Biochemist: The starting design is a nanobody against a DUF5397 family protein from Sphingomonas.

Target: MASAAKRSEGEMVDMGTLVGTFRRFGLVGPPYEVLGPVAPAAGAEPRMRIRLLETGEETDYALAQLLLDPSED

Nanobody: EVQLLESGGGEVQPGGSLRLSCAASGFTISNDIMSWYRQAPGKQREWVSVIVSRGLIAYAESVKGRFTISRDNAKNTLYLQMSSLRAEDTAVYYCTSGELNRIYGTYDGEYWGQGTLVTVKP

A model of the two together, with the target as the first chain:
């Protein structure tokens, strides 16, 4: 039986609801926490500040890639 | 051959609606990150909306509640339904592909459609 639990065609994600959630880089990458939106630079794709749980390092990460990453809750 | 072809732009009164289409060929849009951007005269291009391969969607705050991105995977076509249009929405609208942008990012820039003009009359 194929799982489609995370797939939701057309579901809008409010960037504010991502704050405080956990995801991981790709299928097997390390987990990170979503900290909040980054002020948009003109012409650039939107980004979110994240914290790597293993190191505590913070970095900015593309929203579209974050949305592709699986949830960790 | 990979192609993105926008259509559906035109002139509209404030408060009006338009639906933009982006017909894709040479790749399967359901496997890609698809976005809309726009560029008003004299301004830098700005992000409008994204739909990722998993079907999740996000919008710029300036269009949230007024614009709806969607796709028809059987037609390999991306849409942007625009409603409650305002003068500041006047721009050339472009669709983009995340996978194609990654492939062609070092070649000569981003891979984009040709754009379709939306004019909201005063």
């Amino acid at each position: 039986m194929a799982s489609a639990a995370k797939r939701s065609e057309g579901e809008m994600v409010d960037m504010g609801t991502l704050v405080g959630t956990f995801r991981r880089f790709g299928l097997v990458g390390p987990p990170y926490e979503v900290l909040g939106p980054v002020a948009p630079a003109a012409g650039a794709e939107p980004r979110m500040r994240i914290r790597l749980l293993e190191t505590g390092e913070e970095t900015d990460y593309a929203l579209a890639q974050l949305l592709l990453d699986p949830s960790e809750d | 051959e990979v192609q993105l072809l926008e259509s559906g732009g035109g002139e509209v009164q404030p408060g009006g609606s338009l639906r933009l289409s982006c017909a894709a060929s040479g790749f399967t849009i359901s496997n890609d990150i698809m976005s809309w951007y726009r560029q008003a005269p004299g301004k830098q291009r700005e992000w409008v909306s994204v739909i990722v391969s998993r079907g999740l969607i996000a919008y710029a705050e300036s269009v949230k509640g007024r614009f709806t991105i969607s796709r028809d995977n059987a037609k390999n076509t991306l849409y942007l339904q625009m409603s409650s249009l305002r003068a500041e929405d006047t721009a050339v609208y472009y669709c983009t592909s995340g996978e194609l942008n990654r492939i062609y990012g070092t070649y000569d820039g981003e891979y984009w459609g040709q754009g379709t003009l939306v004019t909201v009359k005063p």

How does it sit?

Structural biologist: All structures, gains, losses and ties here are computed, not measured. Numbering runs sequentially along each chain. CDR2 makes backbone hydrogen bonds along target loop G10 to V13, while binder I33 and V52 rest on the target helix bearing A64 and L68. The framework also participates, with W47 against target M15, P46 and L63.

Biochemist: What does the first trial, Y59W in CDR2, do?

Structural biologist: It scores below the start, which remains the parent sequence, our best so far. Tyrosine lies against target M12, whereas the tryptophan variant cannot be placed reliably. The larger ring may fit poorly.

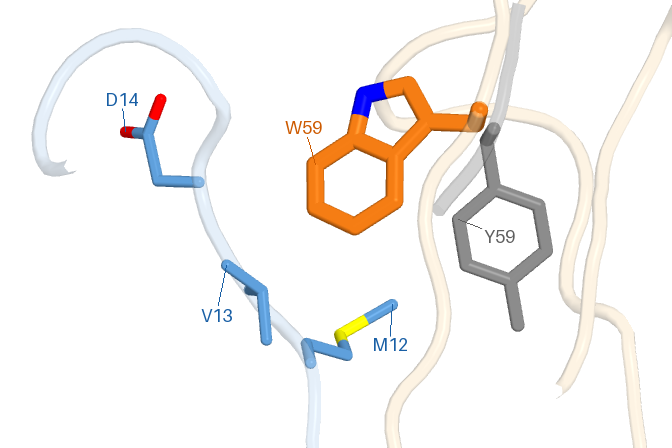
Y59W near target M12, V13 and D14, with the old side chain gray, the new one orange and target residues blue. Each close-up shows one of several predicted models, with close polar atoms joined by dashes; the text counts only contacts that most of the models share.

Biochemist: And G55H, in the same loop?

Structural biologist: That is computed to be strongly unfavorable. Glycine shares a backbone hydrogen bond with target G10, and histidine leaves the pose uncertain. Such a close approach may leave no room for a side chain.

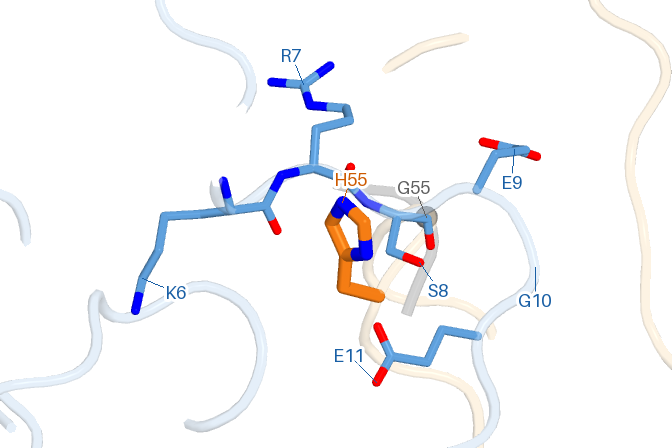
G55H overlaid on the earlier pose, beside target K6 through E11.

Biochemist: What about V52A?

Structural biologist: It is expected to hurt badly. This CDR2 valine touches target A64, L67 and L68, and no dependable pose emerges with alanine. Removing two methyl groups probably leaves that hydrophobic patch poorly covered.

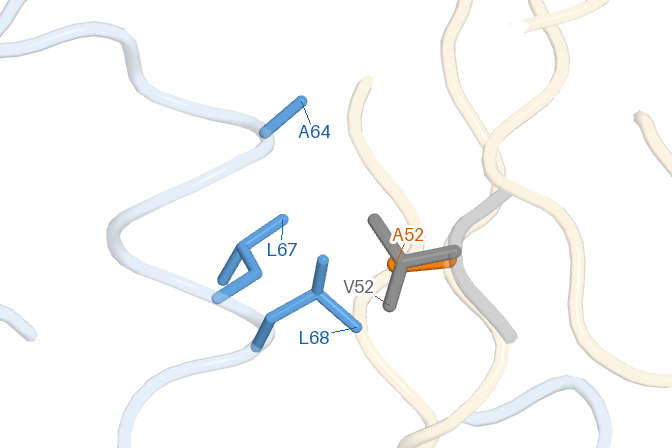
V52A overlaid on the earlier pose, with target A64, L67 and L68.

Biochemist: How does L56I fare?

Structural biologist: It scores below the parent sequence. Leucine meets target E11 and V13; isoleucine keeps V13 but trades E11 for L67, while binder K64 picks up target M12. Branching nearer the backbone may suit this part of CDR2 less well.

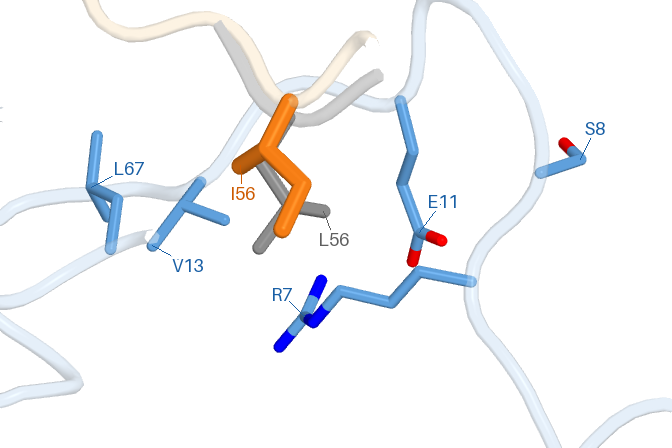
L56I with target residues including E11, V13 and L67.

Biochemist: And G55L?

Structural biologist: This mutation scores far below the parent sequence. As with histidine, a pose with glycine bonded to target G10 gives way to an uncertain one. That suggests a need for glycine's smallness or backbone flexibility.

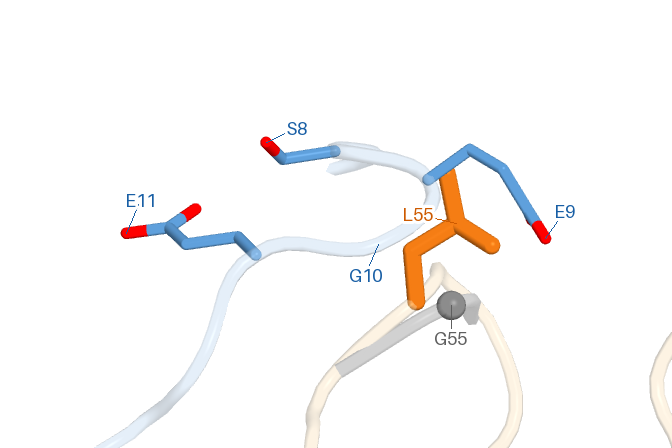
G55L overlaid on the earlier pose, beside target S8 through E11.

Biochemist: What happens with L100Y in CDR3?

Structural biologist: It is computed to be strongly favorable and becomes the parent sequence. Leucine has no consistent partner, but tyrosine leans on target L68 and hydrogen-bonds to D69. A ring tipped with a hydroxyl plausibly suits a helix end where hydrophobic and acidic residues meet.

The pose also shifts. The backbone bond to target G43 passes from binder R45 to W47, which leaves target M15 and gains E45. Binder Q44 loses target A42.

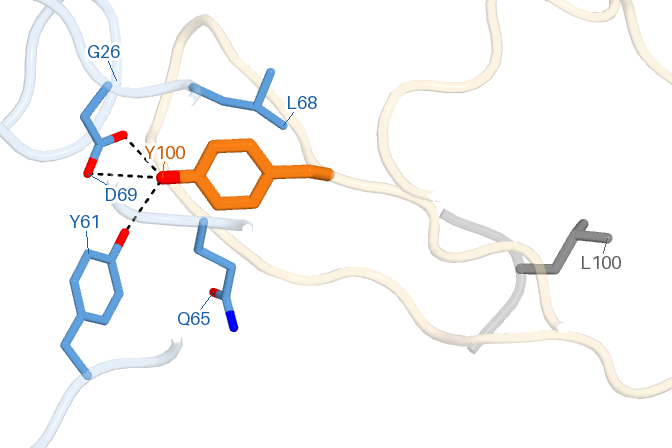
L100Y near target Q65, L68 and D69, with the previous binder overlaid on the new pose.

Biochemist: What about G105H on that background?

Structural biologist: It is expected to hurt considerably. Glycine only grazes target F25, G26 and Y61. Histidine settles against F25, but binder E46 and W47 lose their contacts with target G43 and E45. Although other contacts appear, accommodating the ring in CDR3 may unsettle the framework.

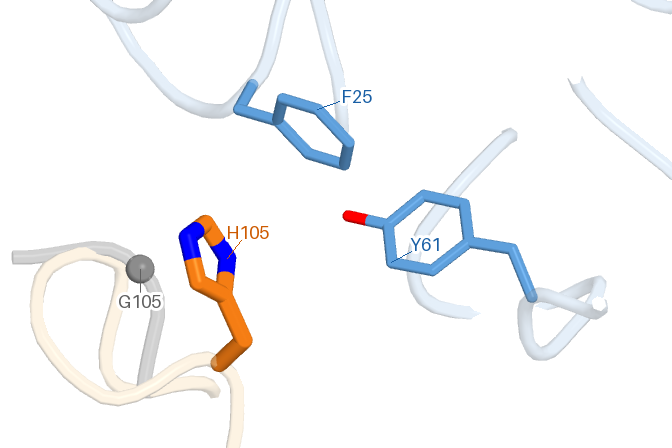
G105H near target F25 and Y61, with the previous binder overlaid on the new pose.

Biochemist: And I33V in CDR1?

Structural biologist: Valine scores below isoleucine. It keeps target A64 but loses L68, probably because it is one carbon smaller. Binder E46 also loses target G43.

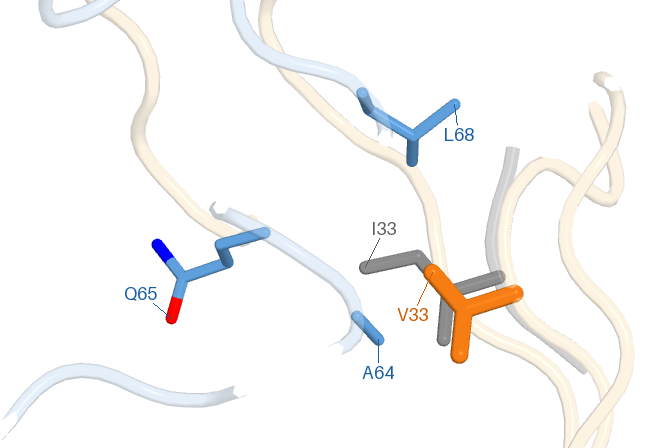
I33V with target A64, Q65 and L68.

Biochemist: How does Y104R compare?

Structural biologist: It is computed to be unfavorable. This CDR3 tyrosine rests on target V28, while arginine merely brushes target F25 and G26. A flexible, charged chain is presumably a poorer cover for valine.

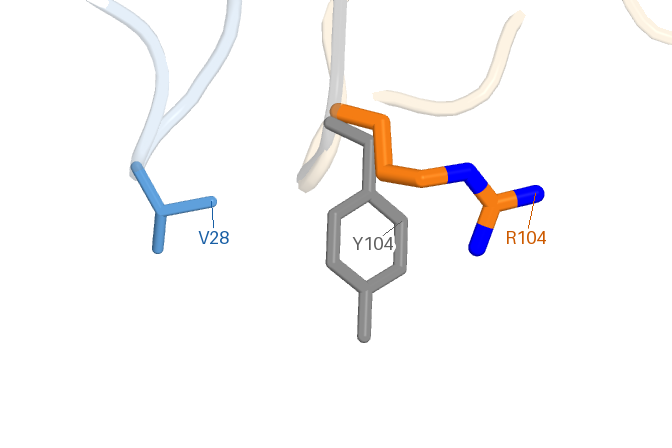
Y104R beside target V28.

Biochemist: What does D32E do?

Structural biologist: It scores far below the parent sequence. Aspartate in CDR1 hardly reaches target L68, and glutamate finds no lasting partner, so local contacts don't explain the drop. Elsewhere, alongside some gains, two backbone bonds disappear: binder W47 to target G43, and binder R102 to target L27.

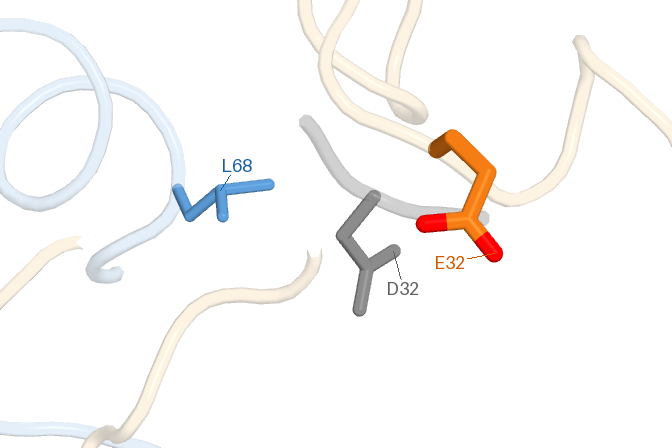
D32E beside target L68.

Biochemist: And Y107I in CDR3?

Structural biologist: It is expected to help, so the parent sequence now carries L100Y/Y107I. Both side chains lie against Q65 on the target helix. The smaller isoleucine may fit more comfortably, but the unchanged contacts leave the reason open.

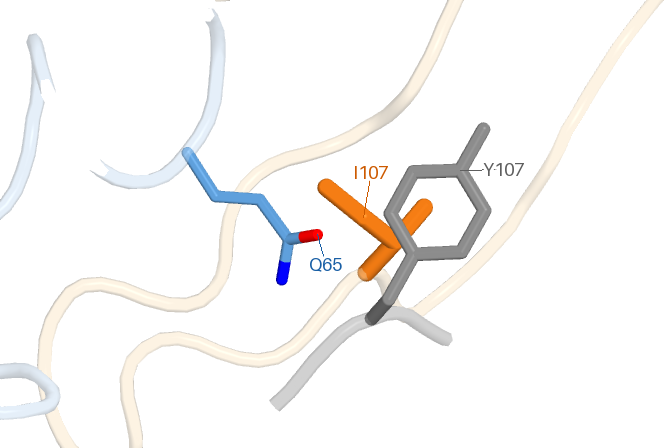
Y107I beside target Q65.

Biochemist: How does G105H fare on this parent sequence?

Structural biologist: It is computed to be unfavorable. Here the glycine backbone hydrogen-bonds to target Y61 and Q65. Histidine keeps Q65 and adds target F25 but loses Y61. Among other rearrangements, binder Y100 swaps its bond to the backbone of target L68 for one to G26. Glycine may let CDR3 seat better.

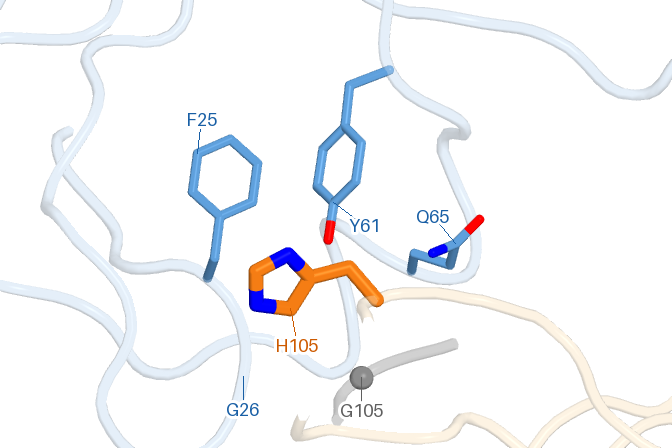
G105H near target F25, G26, Y61 and Q65, with the previous binder overlaid on the new pose.

Biochemist: What about G55F?

Structural biologist: It is expected to hurt severely. Glycine now bonds to the backbone of target E11, and phenylalanine yields no trustworthy pose. With three different side chains faring alike, crowding or backbone strain seems likely.

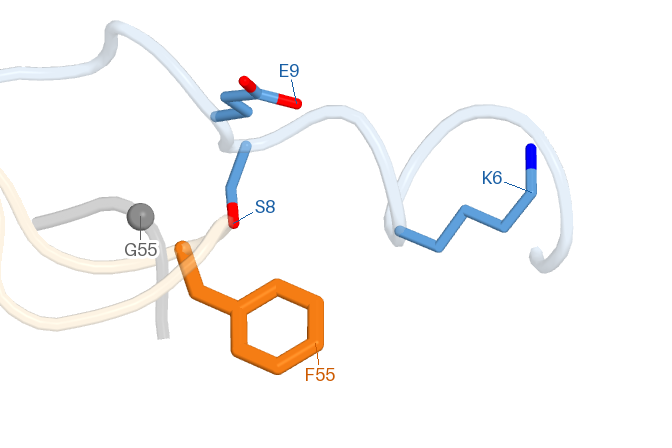
G55F with target K6, S8 and E9.

Biochemist: And I103V?

Structural biologist: It scores about level, so isoleucine stays. Both residues touch target V28 and form backbone bonds with L27 and V28. This CDR3 position seems to work largely through its main chain, making the extra carbon dispensable.

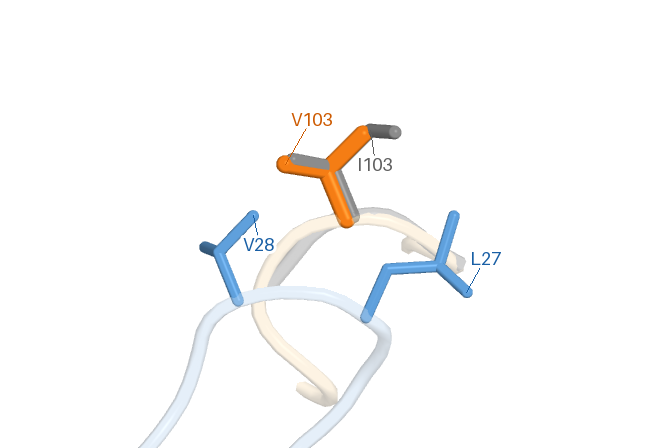
I103V with target L27 and V28.

Biochemist: What does I57T change?

Structural biologist: It is computed to be neutral and isn't carried forward. Threonine preserves the contact with target G10 and the backbone bonds to E11 and V13, adding a hydrogen bond to the M12 backbone. Binder I33 gains target Q65 while binder L56 loses target V13, so the effects may cancel.

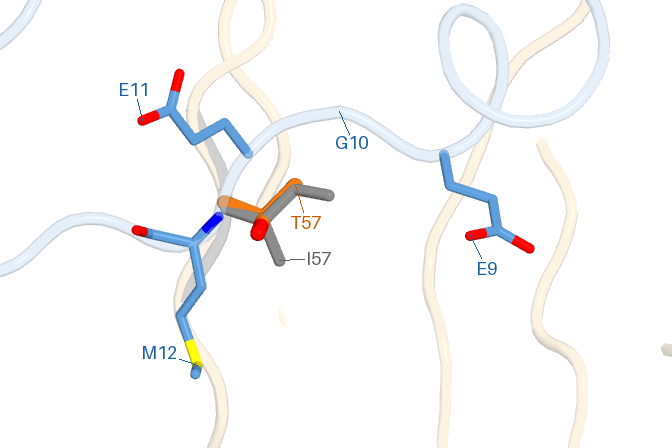
I57T beside target E9 through M12.

Biochemist: How about Y100H?

Structural biologist: Histidine scores far below tyrosine. The packing against target L68 and the hydrogen bonds to its backbone and to D69 all vanish. The pose shifts, restoring the starting contacts of binder Q44 and R45. Histidine, like leucine, may lack the reach of tyrosine's hydroxyl.

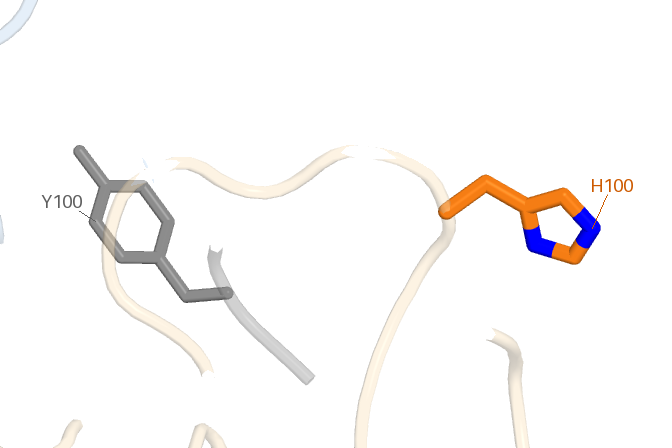
Y100H, with the previous binder overlaid on the new pose.

Biochemist: And Y104F?

Structural biologist: It is expected to make little difference, and tyrosine stays. Either ring covers target V28. Taken with the arginine trial, this suggests that the ring matters here and the hydroxyl is optional.

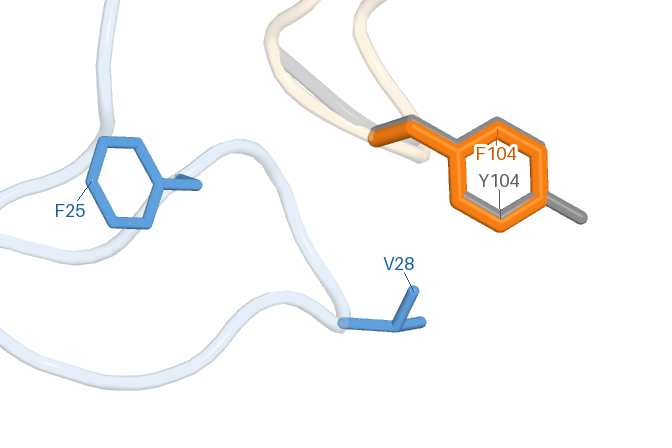
Y104F with target F25 and V28.

Biochemist: What happens with I33F?

Structural biologist: That mutation is computed to be unfavorable. Phenylalanine still meets target A64 and L68, and binder V52 gains target L67, but binder R54 loses its packing on L68. Since valine also falls short, the site seems to prefer isoleucine's intermediate size.

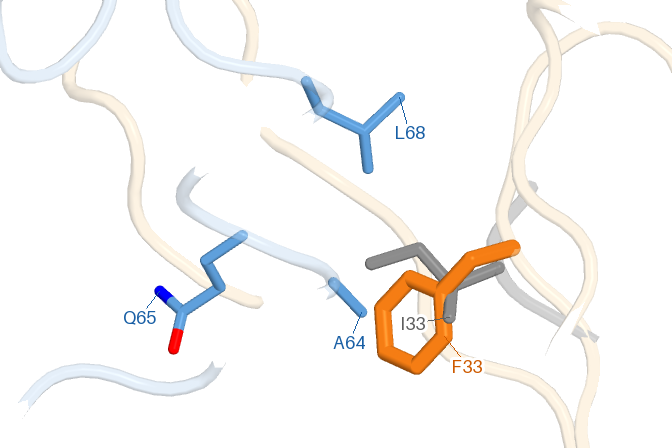
I33F with target A64, Q65 and L68.

Biochemist: And Y59W on the current parent sequence?

Structural biologist: Tryptophan scores below tyrosine again. This time both sit against target M12, so the contacts alone don't explain the preference.

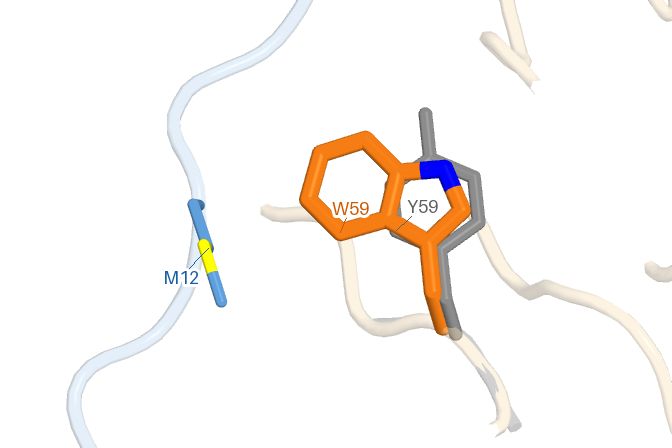
Y59W beside target M12.

Biochemist: Which design ranks highest overall?

Structural biologist: L100Y/Y107I, which scores far above the start and has a confidently predicted interface.

Its sequence is: EVQLLESGGGEVQPGGSLRLSCAASGFTISNDIMSWYRQAPGKQREWVSVIVSRGLIAYAESVKGRFTISRDNAKNTLYLQMSSLRAEDTAVYYCTSGEYNRIYGTIDGEYWGQGTLVTVKP

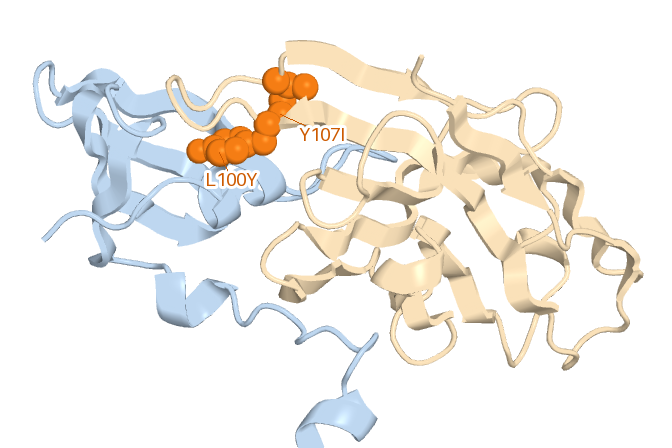
The final complex, with the target pale blue, the binder pale orange and the L100Y/Y107I side chains as orange spheres.

Biochemist: So what does this target want from a binder?

Structural biologist: Around the target helix, the predictions favor binder Y100, with a ring for target L68 and a hydroxyl for D69, supported by medium-sized aliphatic residues at binder I33, V52 and I107. Along target G10 to V13, they favor backbone pairing with CDR2, keeping glycine at 55, leucine at 56 and tyrosine at 59, with isoleucine or threonine at 57. At target L27 and V28, they favor backbone bonds from CDR3, isoleucine or valine at 103 and an aromatic ring at 104. Framework E46 and W47 complete the modelled interface on the target loop beginning at G43.

They disfavor adding bulk at binder 55, 59 or 105, shrinking 52, resizing 33, lengthening D32, and putting arginine at 104 or histidine at 100.